Designing a minibinder against choline binding protein J

The target is choline binding protein J from Streptococcus. Its binding site combines strands rich in aromatic side chains with loops that carry both aromatic and charged residues.

Target sequence: MQTGWKQIGNKWYYLRSSGAMATGWYQEGTTWYYLDQPNGDMKTGWQYLGNKWYYLRSSGAMVTGWYQDGLTWYYLNAGNGDMKTGWFQVNGKWYYAYSSGALAVNTTVDGYYVNYNGEWVR

Starting design, a helical minibinder of 85 residues: DHRAAVDASMEYIAAQFAANGAPDPEDVLEKLMNRAFKAVAKGKKTKRDLKRVLKKVLKAEGLTGATPSEIDEMVDNLYFALIEQ

A model of the two together, with the target as the first chain:
Amino acid sequence: MQTGWKQIGNKWYYLRSSGAMATGWYQEGTTWYYLDQPNGDMKTGWQYLGNKWYYLRSSGAMVTGWYQDGLTWYYLNAGNGDMKTGWFQVNGKWYYAYSSGALAVNTTVDGYYVNYNGEWVR
Amino acid sequence: DHRAAVDASMEYIAAQFAANGAPDPEDVLEKLMNRAFKAVAKGKKTKRDLKRVLKKVLKAEGLTGATPSEIDEMVDNLYFALIEQ
């Protein structure tokens, strides 16, 4: 009852303390979830929302930071969870992600080498 | 060490963005570096080239209060990071 989460069929919903069904982004503690607008079902996997990509675990929890899908690494912004593309910085190191979000590794991008960890090395 | 010197150059540029009113100086730095990496890839490797890139970013971000000497120092740091060994 206190969590307000309810499973109907194979879909999850969140009911606020008011009884209203949550839609859109919902934060519980430090974790973000996305409930469909307007249907309210909790989304999982890759989601294109507001012209940005996000990844939601099978629990519905939004991923931030590094995420590996198969052999491919992605970076989800530590703040908002949106997928990085282009050149970006994490903890003082520079990386490149293609437009797909895929991290470039052991290759040259724009004349600059990124190593096996994706790090720009000068 | 060279890596530390490059990191210091990037920190200097971000600090200048903050001093000139950027609410998110790391975001401005990211935008600058994306443009600068691509400019260098096209053969734009002089301080004059990088100054042009920096000025476009400052204008786009509304950071128009930077002095000529501040701009030149940022360009020196950008040039060190991207061009010098």
């Amino acid at each position: 009852m206190q969590t307000g989460w309810k499973q109907i069929g194979n879909k999850w919903y969140y009911l606020r303390s008011s009884g209203a069904m949550a839609t859109g982004w919902y934060q519980e503690g430090t974790t973000w979830y996305y409930l469909d607008q307007p249907n309210g079902d909790m989304k999982t996997g890759w989601q294109y929302l507001g012209n940005k990509w996000y990844y939601l675990r099978s629990s519905g929890a939004m991923v931030t930071g590094w995420y590996q899908d198969g052999l491919t690494w992605y970076y989800l912004n530590a703040g908002n969870g949106d997928m990085k593309t282009g050149w970006f910085q994490v903890n003082g190191k520079w990386y490149y992600a293609y437009s797909s979000g895929a991290l470039a590794v052991n290759t040259t991008v724009d004349g600059y080498y990124v190593n096996y960890n994706g790090e720009w090395v000068r | 060490d060279h890596r530390a010197a490059v990191d210091a150059s990037m920190e200097y540029i971000a600090a200048q963005f903050a001093a000139n009113g950027a609410p998110d100086p790391e975001d401005v730095l990211e935008k600058l570096m994306n443009r600068a990496f691509k400019a260098v890839a096209k053969g734009k490797k002089t301080k004059r080239d990088l100054k042009r890139v920096l000025k476009k970013v400052l204008k786009a971000e509304g950071l128009t209060g930077a002095t000529p000497s501040e701009i030149d120092e940022m360009v020196d740091n950008l040039y060190f990071a991207l061009i010098e060994q």

Every structure and binding outcome here is computed, and none is measured. Each round makes substitutions in the current lead, the best design up to that point.

Round 1. Binder Glu30, in helix 2, forms a salt bridge with target Lys84 and rests against Phe88 and Trp94. Is E30I predicted to give a better, worse or equivalent binder?

Result: A far worse one, with no reliable bound position. Isoleucine cannot pair with lysine, which likely outweighs anything it offers the aromatic rings.

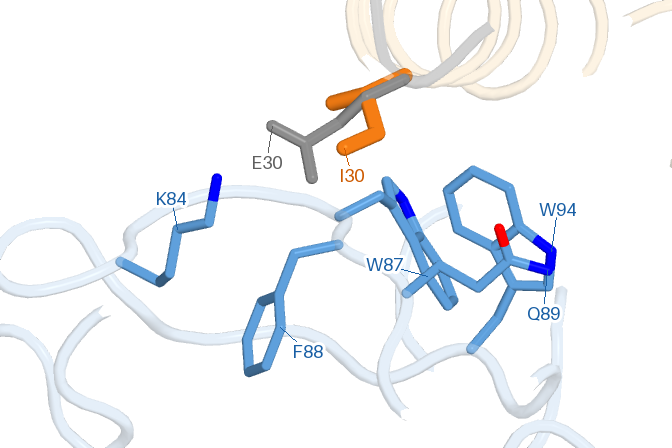
E30I near target Lys84, Phe88 and Trp94, with the old side chain gray, the new one orange and target residues blue. Only one of the repeated predictions is pictured each time, with dashes for its possible hydrogen bonds; the discussion ignores those that don't recur across predictions.

Round 2. Binder Phe37, in helix 2, sits against target Trp87, Tyr112 and Trp120. Binder Glu26 grazes target Gln89, and binder Ile83 has no lasting contact. True or false: E26D/F37L/I83M lowers predicted binding?

Result: True, and the binder's placement becomes uncertain. Losing a ring among aromatic neighbors is a plausible cause, though F37L is not tested alone.

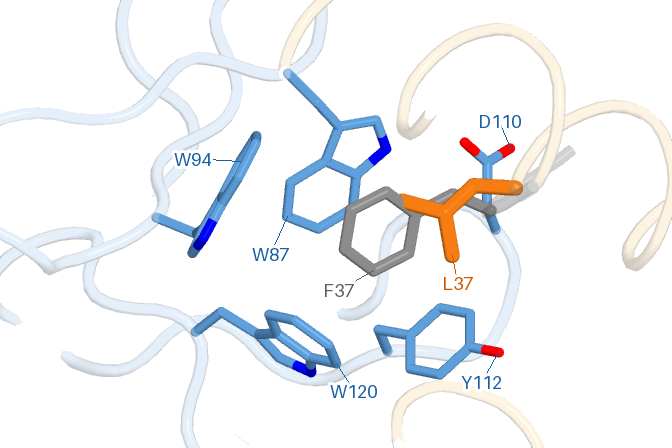
F37L among target Trp87, Tyr112 and Trp120.

Round 3. Binder Leu82, in helix 4, lies against target Tyr112 and Trp120, and its backbone hydrogen bonds to that tyrosine. Is L82K likely to strengthen binding?

Result: No, predicted binding is far weaker, and no convincing complex forms. A charged side chain probably suits this aromatic patch poorly.

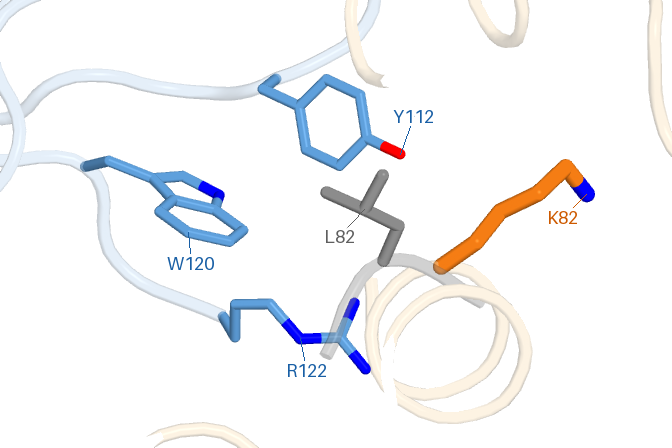
L82K, overlaid on the earlier design's pose, beside target Tyr112, Trp120 and Arg122.

Round 4. Binder Glu30 pairs with target Lys84, while the backbone of Glu84, in the binder's tail, hydrogen bonds to target Arg122. What happens to binding with E30N/E84I?

Result: It is expected to deteriorate sharply, and the new contacts are uncertain. Asparagine is shorter than glutamate and uncharged, so the missing salt bridge may matter, though E84I could contribute.

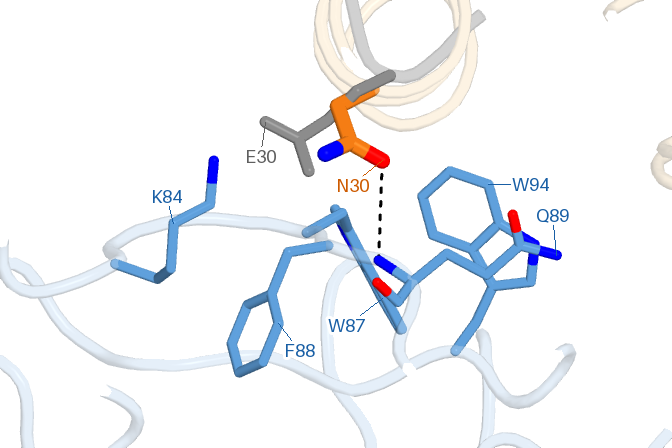
E30N near target Lys84, Phe88 and Trp94.

Round 5. L82Q replaces the binder leucine that meets target Tyr112 and Trp120. Is the modelled binder better, worse or equivalent?

Result: Far worse, with no dependable placement. Glutamine is neutral, which suggests that polarity is unwelcome here even without a charge.

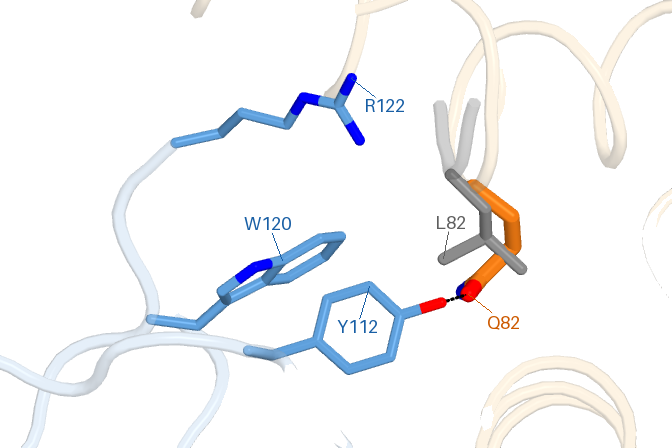
L82Q beside target Tyr112, Trp120 and Arg122.

Round 6. Binder Met10, in helix 1, touches target Trp120, while binder Ile83, in helix 4, has no regular partner on the target. True or false: M10L/I83L is predicted to bind less well than the current lead?

Result: False; predicted binding improves, and this becomes the current lead. Binder Leu10 meets target Trp94, binder Val6 and Met33 gain contact with target Trp120, and binder Leu83 brushes target Tyr112 and Arg122. The nonpolar face may fit the tryptophans better, but neither substitution can take sole credit.

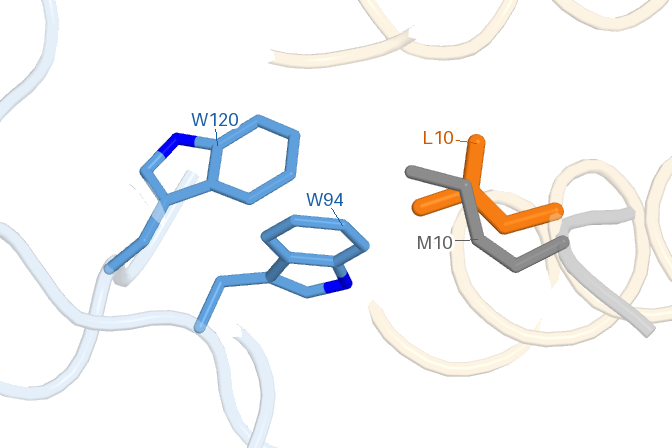
M10L with target Trp94 and Trp120.

Round 7. In helix 2, binder Asn34 lies against target Trp87 and hydrogen bonds to its backbone, and binder Ala41 touches target Asp110. Is N34R/A41S likely to strengthen binding?

Result: No, it is predicted to weaken it. Binder Ser41 still touches target Asp110. Binder Arg34 keeps the old contacts and adds a hydrogen bond to the backbone of target Thr85, but comes close to target Lys84. Repulsion between these positive charges may outweigh the added bond.

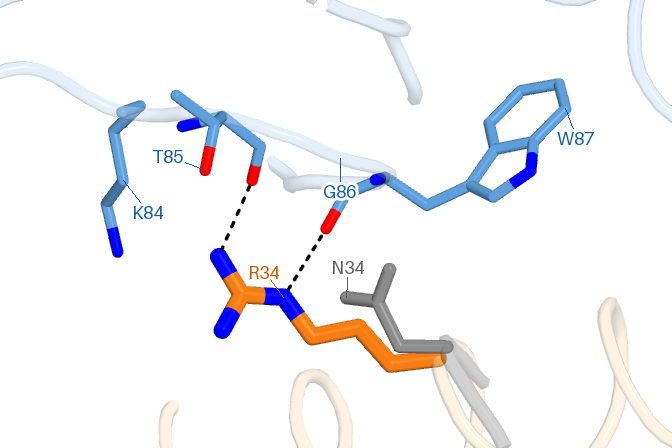
N34R near target Lys84, Thr85 and Trp87.

Round 8. Binder Met33 contacts target Trp94 and Trp120, binder Leu82 contacts target Tyr112 and Trp120, and the binder's terminal Gln85 skims target Arg122. What happens to binding with M33Y/L82M/Q85S?

Result: Computed binding falls steeply, leaving no trustworthy arrangement. A rigid tyrosine might crowd the tryptophans where flexible methionine fits, though the substitutions' effects cannot be separated here.

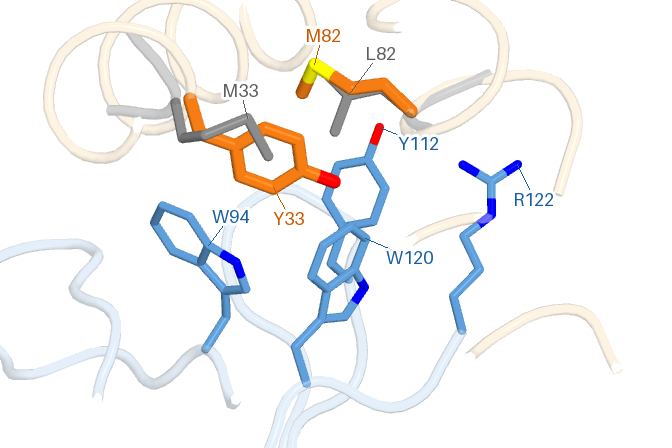
L82M and M33Y, overlaid on the earlier design's pose, with target Trp94, Tyr112 and Trp120.

Round 9. In helix 4, binder Phe80 just reaches target Arg122, and binder Leu82 rests on target Tyr112 and Trp120. Is F80W/L82M predicted to be better, worse or equivalent?

Result: Worse. Binder Trp80 finds no consistent target contact, and binder Met82 keeps its packing and backbone hydrogen bond with target Tyr112 but leaves Trp120. These changes do not establish which substitution is responsible.

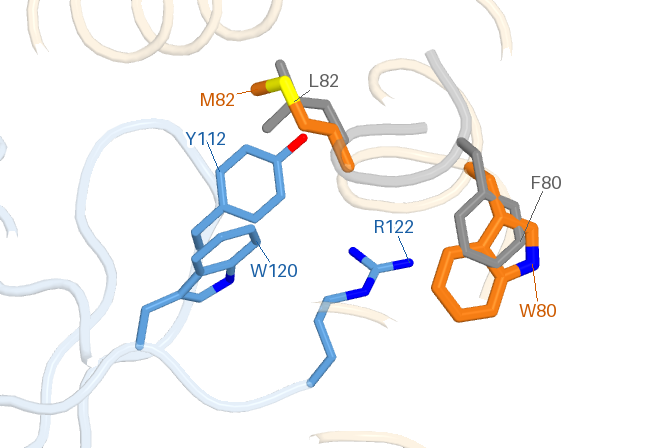
L82M and F80W with target Tyr112, Trp120 and Arg122.

Round 10. In the current lead, binder Glu30 pairs with target Lys84, touches Phe88 and Trp94, and hydrogen bonds to the Gln89 backbone. True or false: E30K reduces predicted binding?

Result: True, by a wide margin, and the binder has no clear position. The reversed charge likely repels target Lys84. Together with the isoleucine and asparagine variants, this points to a need for negative charge here.

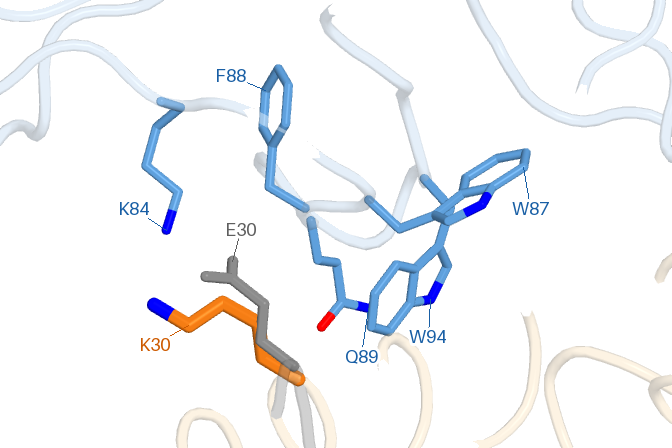
E30K near target Lys84, Phe88, Gln89 and Trp94.

Round 11. Binder Ala41 touches target Asp110, binder Leu82 lies on target Tyr112 and Trp120, and binder Leu83 grazes target Tyr112 and Arg122. Is A41L/L82H/L83M likely to strengthen binding?

Result: No, modelled binding is much weaker, and the contacts cannot be read reliably. A polar histidine at binder position 82 fits the pattern of lysine and glutamine, although extra bulk at position 41 may also hurt.

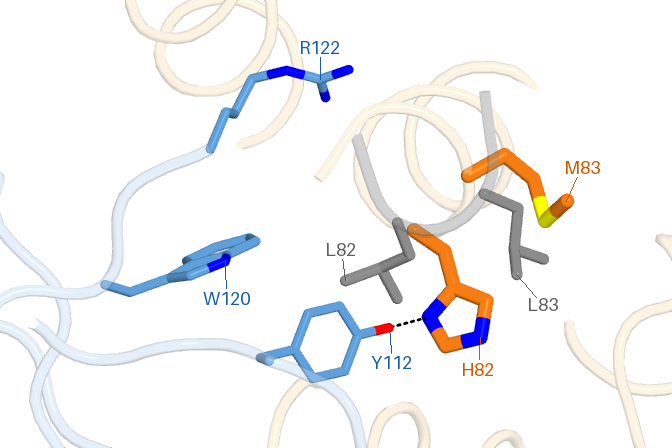
L82H and L83M beside target Tyr112, Trp120 and Arg122.

Round 12. Binder Leu29, in helix 2, leans on target Trp94. What happens to binding when the binder carries L29W?

Result: It is predicted to deteriorate greatly, with no well-defined complex. Tryptophan is also hydrophobic, so its size and shape are the likelier problem.

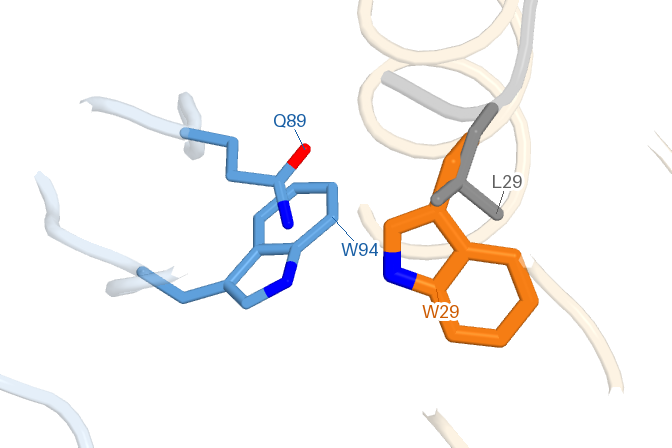
L29W, overlaid on the earlier design's pose, near target Gln89 and Trp94.

Round 13. Binder Leu10 touches target Trp94, binder Phe37 sits among target Trp87, Tyr112 and Trp120, and the backbone of binder Glu84 bonds to target Arg122. Is L10I/F37Y/E84G expected to be better, worse or equivalent?

Result: Far worse, with no credible bound arrangement. Tyrosine's hydroxyl may be hard to accommodate among the rings, but isoleucine's branching or glycine's flexibility could also be at fault.

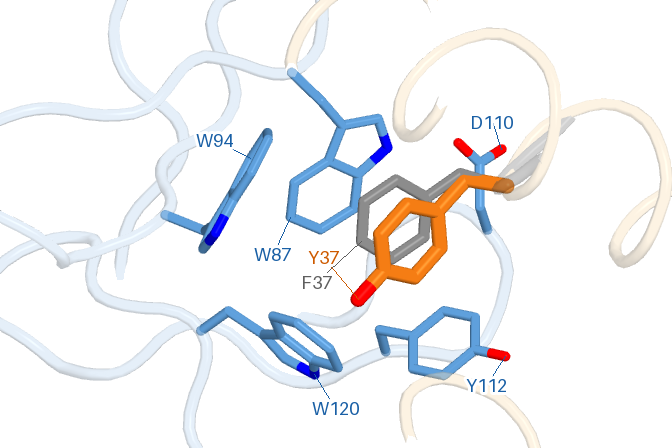
F37Y, overlaid on the earlier design's pose, among target Trp87, Tyr112 and Trp120.

Round 14. Binder Glu26 lightly contacts target Gln89, while binder Pro68 and Ile71, in helix 4, make no persistent target contact. True or false: E26D/P68D/I71V weakens predicted binding?

Result: False; it is predicted to bind better and becomes the current lead. Binder Asp26 still only brushes target Gln89, binder Asp68 and Val71 stay off the interface, and binder His2 loses a contact with target Arg122. The contacts do not explain the gain.

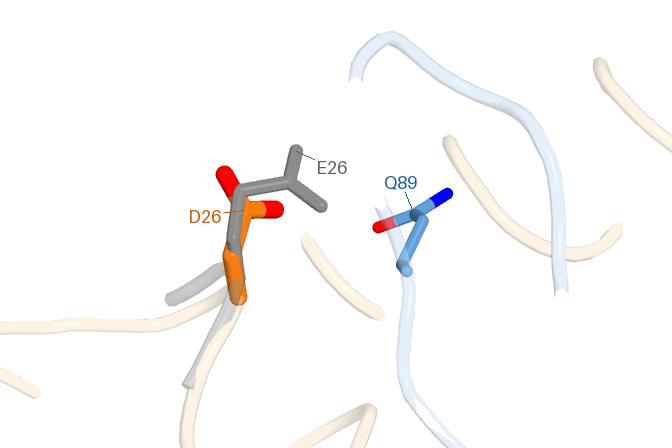
E26D beside target Gln89.

Round 15. Binder Arg3, in helix 1, makes glancing contact with target Val121. Is R3E likely to strengthen binding?

Result: Yes, computed binding improves, and this becomes the current lead. Binder Glu3 settles against target Arg122, and binder Asp7 gains a salt bridge to the same arginine. Swapping positive charge for negative probably makes this end of the helix a better partner for it.

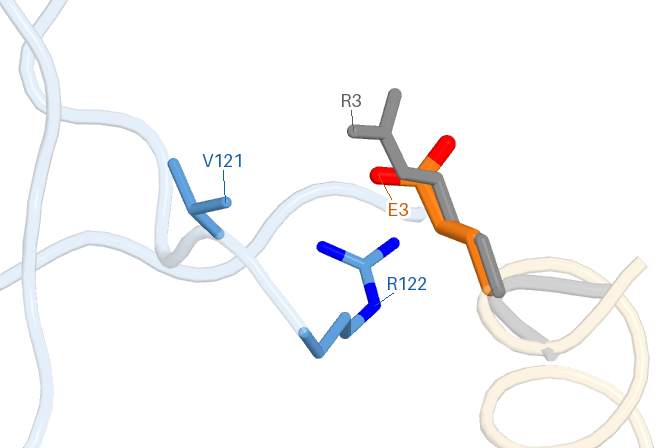
R3E with target Val121 and Arg122.

Round 16. Binder Leu82 still rests against target Tyr112 and Trp120. What happens to binding with L82M alone?

Result: Predicted binding stays about level, and the current lead keeps its leucine. Binder Met82 retains the packing and backbone hydrogen bond with target Tyr112, though both it and binder Val6 lose target Trp120. Another nonpolar side chain thus seems tolerable. This suggests that the accompanying substitutions drive the losses in rounds 8 and 9, although those start from an earlier lead.

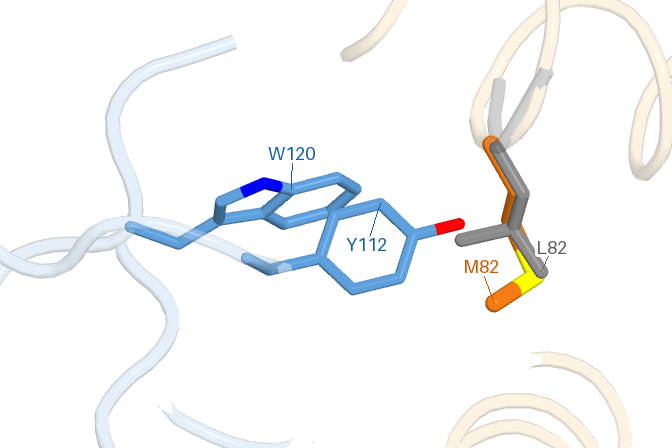
L82M beside target Tyr112 and Trp120.

The best design overall comes from round 15. It carries R3E/M10L/E26D/P68D/I71V/I83L, has a confidently modelled interface, and is predicted to bind far better than the starting design.

Final sequence: DHEAAVDASLEYIAAQFAANGAPDPDDVLEKLMNRAFKAVAKGKKTKRDLKRVLKKVLKAEGLTGATDSEVDEMVDNLYFALLEQ

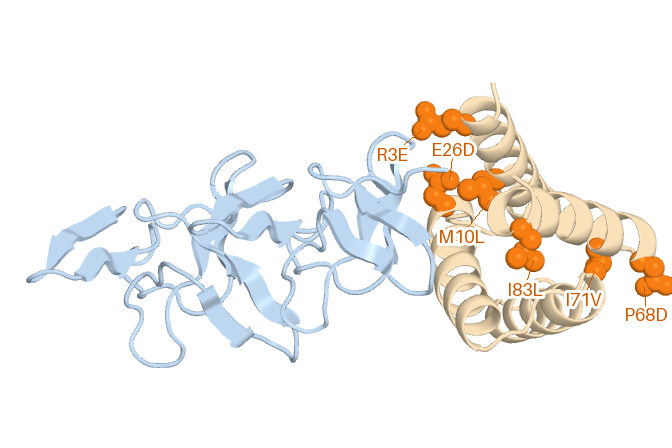
The whole final complex, with the target pale blue, the binder pale orange and side chains that differ from the start as orange spheres.

What does this target want from a binder? The predictions favor a closely fitted nonpolar face over its aromatic rings. Binder Leu10, Leu29 and Met33 cover target Trp94, binder Val6 and Met33 meet target Trp120, and binder Phe37 spans target Trp87, Tyr112 and Trp120. Target Tyr112 also takes binder Val40 and a nonpolar residue at binder position 82, where leucine and methionine serve about equally.

Around that face, the predictions favor binder Glu30 opposite target Lys84, acidic residues at binder positions 3 and 7 beside target Arg122, and neutral binder Asn34 bonding to the backbone of target Trp87. In the binder, they argue against removing the charge at position 30, placing polar or charged residues at 82, or enlarging 29 to tryptophan. They also lean toward keeping Met33, Asn34, Phe37 and a small Ala41, with less certainty because those are changed only alongside other residues.